Engineer: Which surface of the target does this minibinder cover?

Analyst: It lies across several strands of SapC, a Burkholderiales protein, along with neighbouring loops and the N-terminal segment. All structures and binding effects here are computed, and would take experiments to confirm.

Engineer: The target sequence is: MSSPQAIYREPVLLDRTKHRGKRLKPSSNVAFAAPMNSVFVAVSEFPEVCKEFVIGFVDAGDVKDAAGRQEVSPIALLGLRDNENLFVDADGSWNGRYVPAFIRRYPLGYANTGEGQTSVMIDEAFEGLNDSEGELLVQDDGEATPFLQEVIKFLDNFELEVQRTRQLCQRIVELDLLKPVTIDITQPDGSQFSAGGVQMIDEAKLKALPEAVVVELTRNGALGLLHAHLISTTNVQRLTERLGTRMAKAAAPAA

The 63-residue starting binder is: GRFKITDFKMFYIEEDGEKYQVEIFVLRKKENGKDIIKIIIDIYLLNRRNIPVPVRRYEFEFS

Computed backbone of the complex, before any changes:
């Protein structure tokens, strides 16, 4: 679940000797995310994500819970076609208000065995990794700088939110709340686009939950997150508009 | 002691139209003055959304 998506090109362990004196130049450029048509989002991100993105649930592959049920993961839809991110402009800028945490952590992350062994990794292909500009990662004596310590805190918190997200998703599956959906978009010119392989909360099943379960989900904060997901589905129209803008730009004569 | 990750490699393989993400971990610990080395190889299938889905883990241990 916490494995890097395919945006890391040369990931290596952050090494106190190899990376001594290395710096990260800050950059708002997210061109590395241009091929991502979806991204994992932790449930703690739902309040921000639901304002701009369609949130859905996808199968987590062979990962099963203790009862053998198929696990799911929440994602934000970023595009409708393979290798399409409607939130990344041609110049690499992010065209939205919120950048999902999974994208924001780049070029850093965790190499994680899932058995308690975790180390910080960095993508050495990141253009902002250099010897002269930006925040220093490792001091001359091999100690982590205050900057790297803050990054580690962010990564640690992100891993905790991944586990909380997994627990909520296990409960959703246990309660049988999901249904498969296909997201269909028709452009003004009549062209049609469809995104499948996504599941969403079945609102009728949610309304039919026993009173004790509703109390549980209310008190642990889960019910609010489920409703944020439901609200997020109204963002299909915004995806349609983004695709139309992208297509209009692609059709324009060279200036 | 406890195992610590001392090396990590990740790369992609394409086979029969499917794309895989391979992660290799080298873990080390010292026990009674001996170095013990563990190699973990995790193989993921990248689904249609390029999200890694676990397929197989290999583990090897040396002393």
């Amino acid at each position: 679940m916490s494995s890097p998506q395919a945006i890391y090109r040369e990931p290596v362990l952050l090494d106190r000797t190899k990376h001594r004196g290395k710096r990260l130049k800050p950059s708002s450029n997210v061109a590395f995310a241009a091929p991502m048509n979806s991204v994992f989002v932790a449930v703690s991100e739902f309040p921000e994500v639901c304002k701009e993105f369609v949130i859905g649930f996808v199968d987590a592959g062979d990962v099963k819970d203790a009862a053998g049920r198929q696990e799911v993961s929440p994602i934000a839809l970023l595009g409708l076609r393979d290798n399409e991110n409607l939130f990344v402009d041609a110049d690499g800028s992010w065209n939205g208000r919120y950048v999902p945490a999974f994208i924001r952590r780049y070029p850093l992350g965790y190499a994680n065995t899932g058995e308690g062994q975790t180390s910080v990794m960095i993508d050495e292909a990141f253009e902002g990794l250099n010897d002269s500009e930006g925040e220093l990662l490792v001091q001359d004596d091999g100690e982590a700088t205050p900057f790297l310590q803050e990054v580690i805190k962010f990564l640690d918190n992100f891993e905790l939110e991944v586990q909380r997200t997994r627990q909520l998703c296990q409960r959703i599956v246990e309660l049988d709340l999901l249904k498969p959906v296909t997201i269909d978009i028709t452009q003004p010119d009549g062209s049609q686009f469809s995104a499948g392989g996504v599941q969403m909360i079945d609102e009728a099943k949610l309304k039919a939950l026993p009173e004790a379960v509703v109390v549980e989900l209310t008190r642990n904060g889960a019910l609010g997150l489920l409703h944020a997901h439901l609200i997020s589905t109204t963002n299909v129209q915004r995806l349609t508009e983004r695709l139309g803008t992208r297509m209009a730009k692609a059709a324009a004569p060279a200036a | 002691g406890r195992f610590k990750i001392t090396d990590f490699k990740m790369f992609y393989i394409e086979e029969d139209g499917e794309k895989y993400q391979v992660e290799i971990f080298v873990l080390r610990k010292k026990e009674n003055g001996k170095d013990i080395i563990k190699i973990i190889i995790d193989i993921y299938l990248l689904n249609r959304r390029n999200i890694p889905v676990p397929v197989r883990r290999y583990e090897f241990e040396f002393s």

Binder I5 sits against target L13, T113 and Q117 through S119, while T6 grazes L13. What does I5Y/T6I do to affinity?

Analyst: Predicted affinity falls sharply, and no reliable bound arrangement emerges. Tyrosine may be too bulky there, though either edit could be responsible.

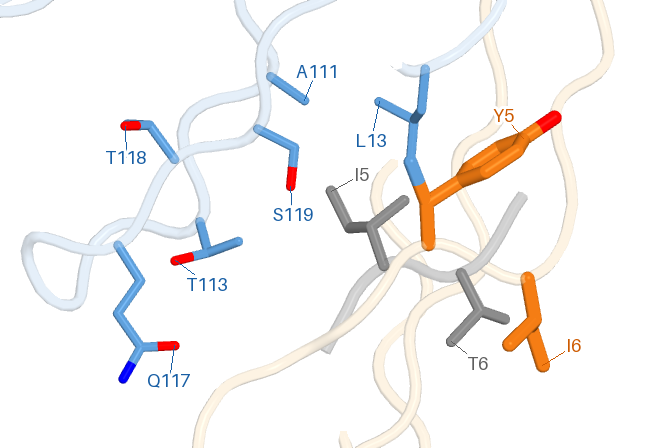
I5Y/T6I near target L13, T113 and Q117, with old side chains gray, new ones orange and target residues blue. Each close-up shows one of several predicted models, with close polar atoms joined by dashes; the text counts only contacts that most of the models share.

Engineer: Binder K38 and R48 only brush target E115 and D82, respectively. Does K38R/R48K improve or worsen binding?

Analyst: Neither; it looks neutral in the prediction. Both keep their positive charge and glancing contacts. The starting design remains the current lead.

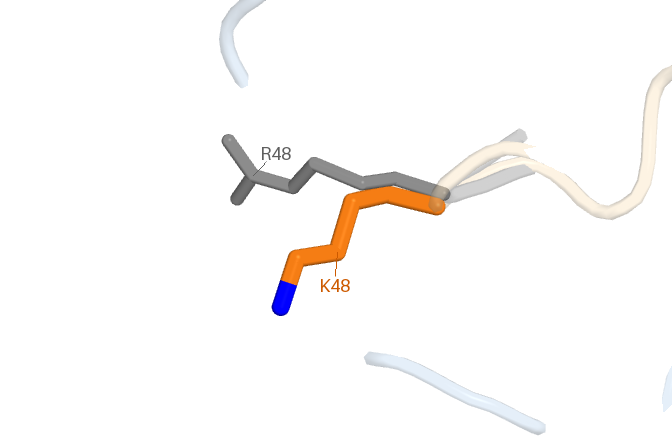
R48K, with no target residue close enough to draw.

Engineer: Binder F25 covers target A111 through T113, and L27 meets target Q117. Would you keep F25G/L27R?

Analyst: Drop it; predicted binding suffers badly, with no dependable placement. Removing the ring while adding a charge probably disrupts a hydrophobic patch.

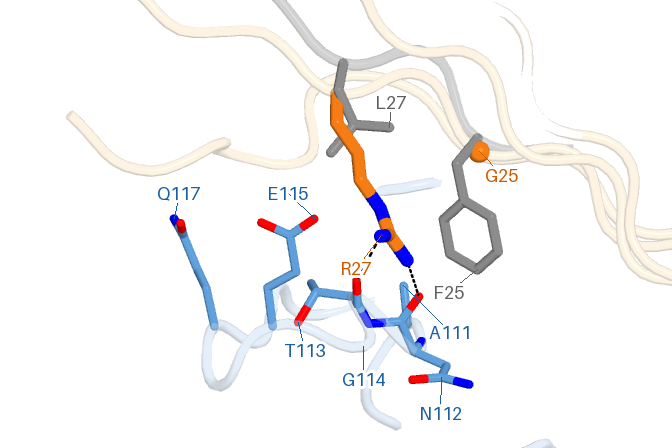
F25G/L27R near target A111, N112, T113 and Q117.

Engineer: Binder R49 touches target S38 and hydrogen-bonds to G196's backbone, while N50 skims target Q5, A6, P35 and N83. Does L27K/R49N/N50H, which also replaces the leucine beside target Q117, reduce binding?

Analyst: Yes, predicted binding drops steeply. The complex is too uncertain to blame any single edit.

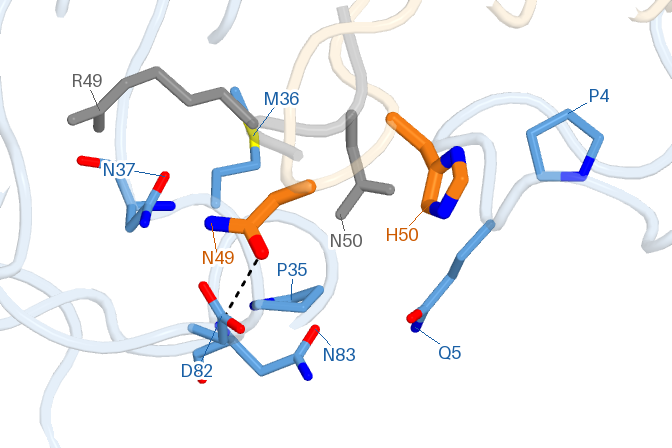
R49N/N50H near target Q5, P35, N37 and N83.

Engineer: Binder D7 grazes target L13, I51 rests on target I75, and R57 bonds to target T113's backbone and pairs with E115. What does D7A/I51T/R57M do to affinity?

Analyst: It greatly lowers computed affinity, leaving no credible docking. Methionine cannot form arginine's salt bridge, which may contribute.

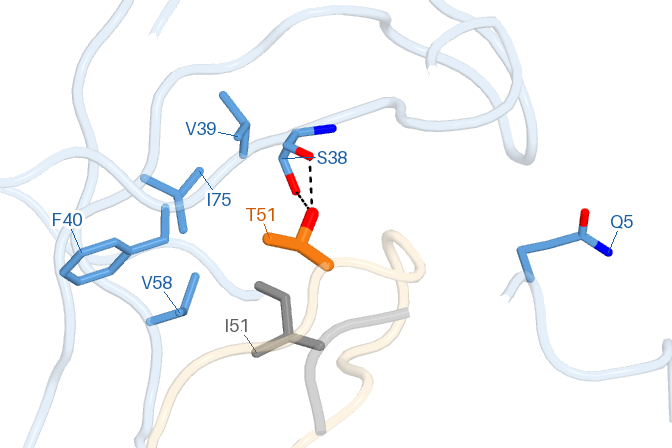
I51T near target V58 and I75.

Engineer: Binder R49 still meets target S38 and G196, while P54 hardly reaches target A60, D62 and V63. Does R49W/P54L improve or worsen binding?

Analyst: It greatly improves predicted binding and becomes the current lead. W49 nestles among target N37, S38, V58, I75, L77 and A195, keeping the G196 hydrogen bond. L54 pairs backbones with target G61, plausibly using the amide hydrogen that proline lacks. Both edits could contribute.

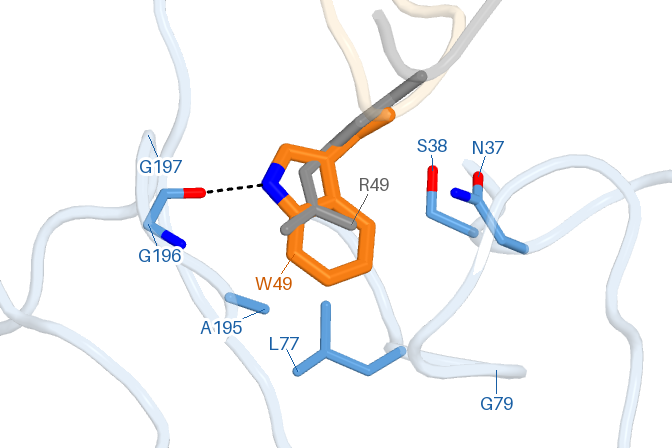
R49W near target N37, S38, L77, A195 and G196.

Engineer: Binder V53 lies against target D59 and A60, and L54 against G61 and D62. Would you keep V53I/L54F?

Analyst: Either way; modelled binding hardly shifts, so the current lead stays. Both positions retain their contacts, suggesting room for larger side chains.

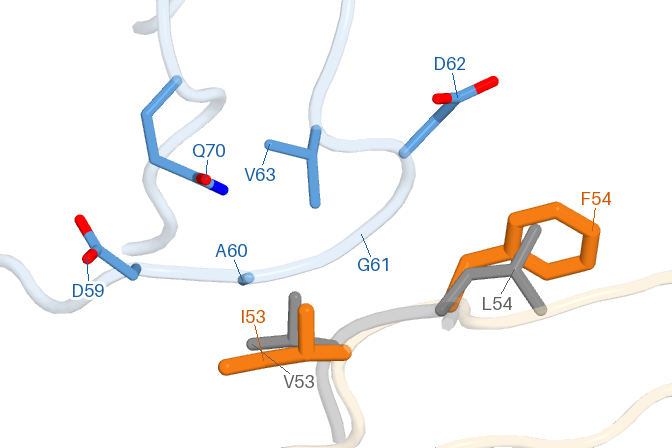
V53I/L54F near target D59 through V63.

Engineer: Binder N50 brushes target Q5 and N37, while V53 and L54 line target D59 through D62. Does N50G/V53T/L54K reduce binding?

Analyst: No, predicted binding holds, although T53 sits more loosely and the backbone bond to target G61 disappears. That bond alone seems dispensable. The current lead is unchanged.

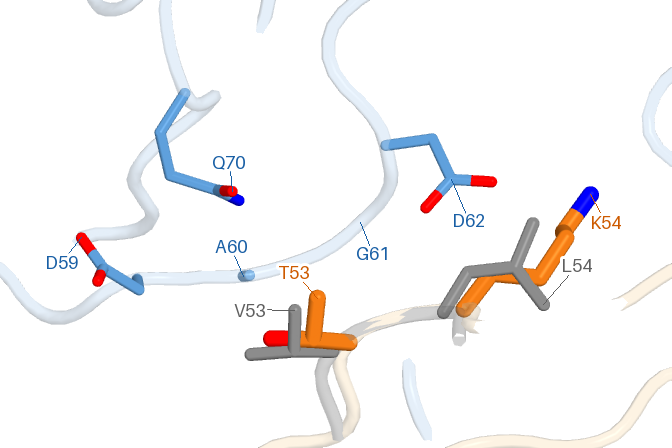
V53T/L54K near target D59 through D62.

Engineer: Binder I5 occupies its site between target L13 and S119. R48 now hydrogen-bonds to target N37 and L80 and touches A195. What does I5W/R48Y do to affinity?

Analyst: Expected affinity falls a long way. Y48 preserves those contacts, but W5 loses target Q117 through S119, and binder L27 also loses Q117. An oversized residue at position 5 is the likelier cause.

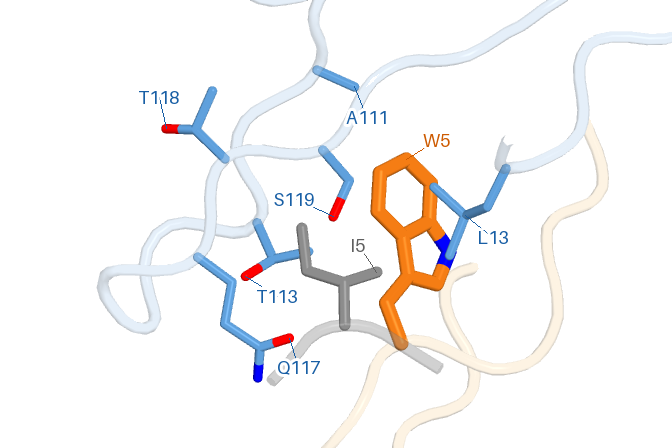
I5W near target L13, A111, T113 and Q117.

Engineer: Binder M10 contacts target P4, Y8 and P11, and F25 covers target A111 through T113. Does M10I/F25R improve or worsen binding?

Analyst: It worsens predicted binding. I10 loses target Y8, and R25 trades its packing for a hydrogen bond to target N112's backbone. That bond probably cannot repay the lost nonpolar contact.

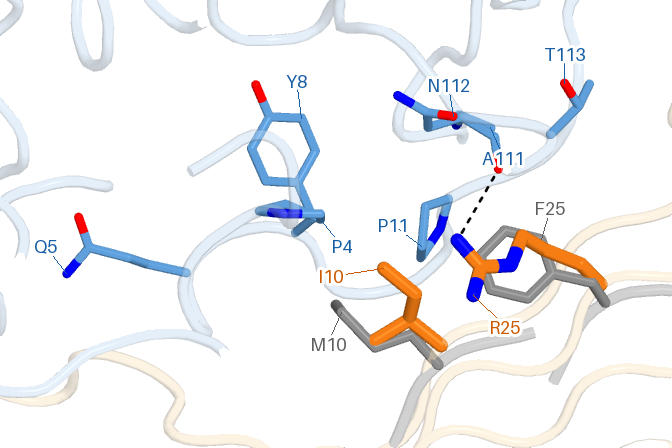
M10I/F25R near target Y8, P11 and N112.

Engineer: Binder I51 touches target M1, V58, A60 and I75; R56 has no stable partner. Would you keep I51V/R56K?

Analyst: Keep it; predicted binding improves, making this the current lead. V51 retains only target V58 and A60, and K56 stays unengaged, so the contacts don't explain the gain.

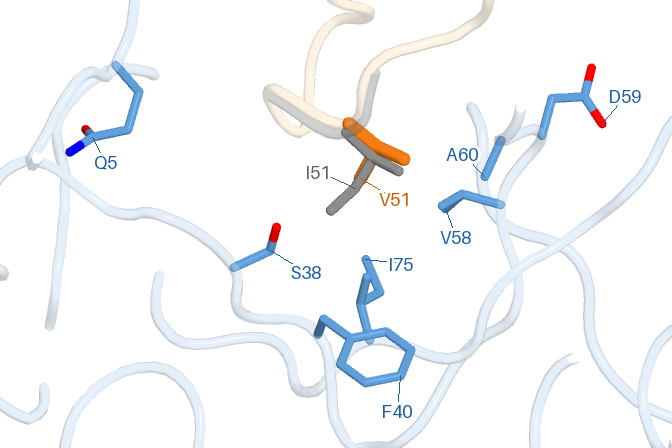
I51V near target V58, A60 and I75.

Engineer: Binder D35 and L45 make no lasting target contact, and L46 grazes target P4. Does D35E/L45K/L46I reduce binding?

Analyst: No, computed binding increases, and this becomes the current lead. I46 settles against target A6, while binder Y12 and E23 gain hydrogen bonds to the backbones of target Y8 and S2. E35 and K45 remain unengaged. A better fit to the target's N-terminal segment may explain it, though no edit is isolated.

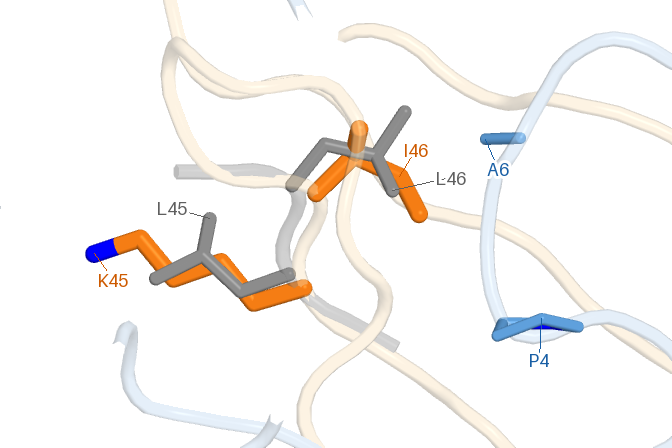
L45K/L46I with target P4 and A6.

Engineer: Binder Y12 touches target A6 besides bonding to Y8, and K38 now forms a salt bridge with target E115. What does Y12F/K38T do to affinity?

Analyst: It lowers predicted affinity. F12 keeps its packing but lacks the hydrogen-bonding hydroxyl, and the short, neutral T38 loses the bridge. Either loss could matter.

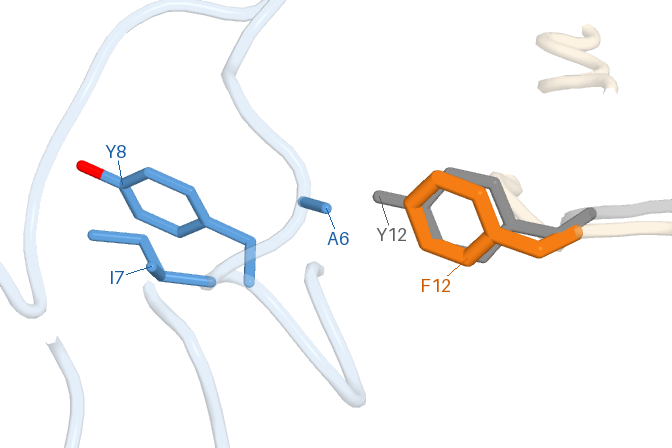
Y12F near target A6, I7 and Y8.

Engineer: Binder I5 now touches target A111 alongside its original partners, and E23 hydrogen-bonds to target S2. Does I5Y/E23Y improve or worsen binding?

Analyst: It worsens modelled binding. Y5 gains hydrogen bonds to target T113 and E115 but loses T118, while Y23 merely leans on target S2. This again suggests that large rings suit position 5 poorly, although losing E23's bonds may also hurt.

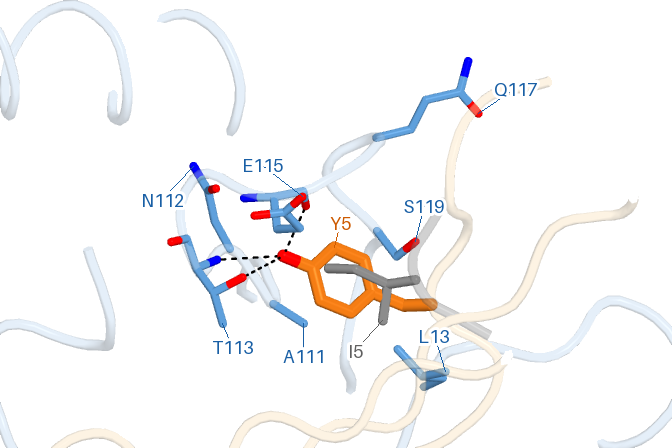
I5Y near target L13, T113, E115 and Q117.

Engineer: Binder F25 spans target A111 through T113, and L54 meets target G61 and D62. Would you keep F25Y/L54H?

Analyst: Drop it; predicted binding suffers. Both retain their contacts, and they add hydrogen bonds to target N112's backbone and D62, respectively. Binder L27 loses target T113, but the contacts offer no clear explanation.

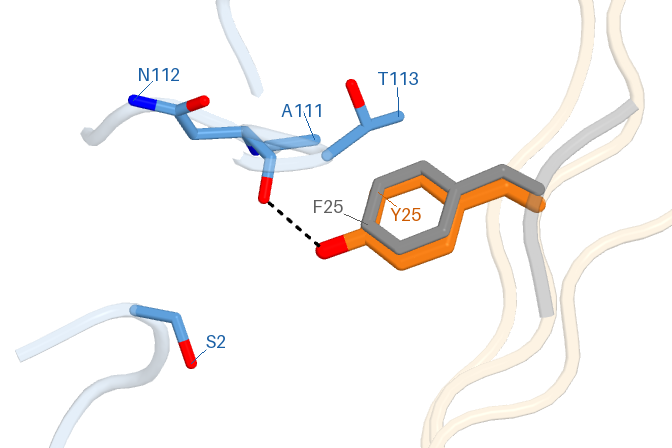
F25Y near target S2 and A111 through T113.

Engineer: Binder W49 fills the pocket around target V58, I75 and L77, and L54 rests on target D62. Does W49F/L54K reduce binding?

Analyst: Yes, predicted binding declines, despite K54 forming a salt bridge with target D62. F49 loses target N37, I75, A195 and the G196 hydrogen bond. Since L54K appeared in a neutral variant, the likelier cause is the smaller ring, which lacks tryptophan's NH donor.

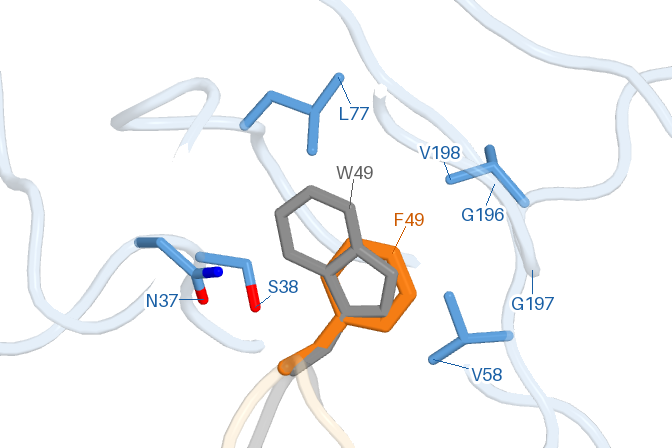
W49F near target S38, V58, L77 and G196.

Engineer: Binder R48 hydrogen-bonds to target N37 and L80 and now pairs with D82, while E23 holds target S2. What does E23S/R48L do to affinity?

Analyst: Predicted affinity drops sharply. S23 has no stable contact, and L48 only skims target N37 and G196. Serine is probably too short, and leucine cannot supply arginine's polar interactions.

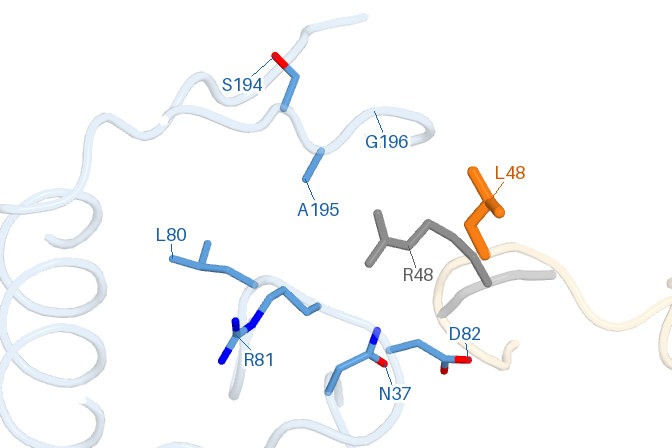
R48L near target N37, L80, D82 and G196.

Engineer: Which design comes out best overall?

Analyst: The one carrying R49W/P54L, I51V/R56K and D35E/L45K/L46I. It is predicted to bind far better than the start, with a confidently modelled interface.

Its sequence is: GRFKITDFKMFYIEEDGEKYQVEIFVLRKKENGKEIIKIIIDIYKINRWNVPVLVKRYEFEFS

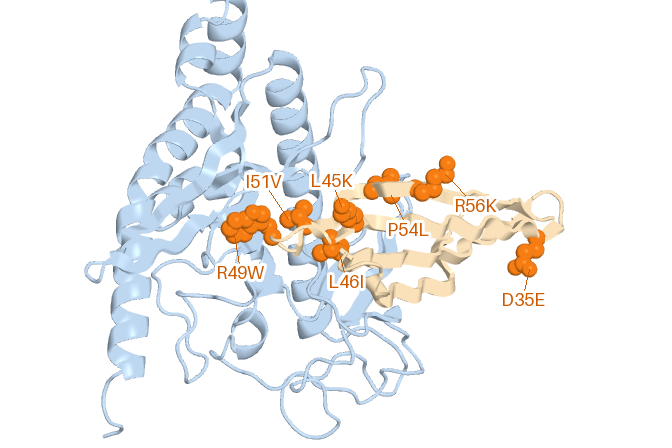
The final complex, with the target pale blue, the binder pale orange and side chains that differ from the start as orange spheres.

Engineer: What does this target want from a binder?

Analyst: The predictions favor two hydrophobic anchors. Binder W49 fills the pocket around target V58, I75 and L77 while hydrogen-bonding to G196. Binder I5, F8, M10, F25 and L27 form a nonpolar face over target P11, L13, A111 through T113, and Q117.

Around these, they favor polar side chains with enough reach: binder Y12 and E23 for the target's N-terminal backbone, K38 and R57 for target E115, and R48 for target L80 and D82. Compact branched residues suit binder positions 46 and 51, while 53 and 54 tolerate several side chains.

They argue against large aromatics at binder position 5, glycine or polar groups at 25, positive charge at 27, a smaller ring at 49, and removing those polar partners. Because every variant combines edits, each of these preferences remains an inference.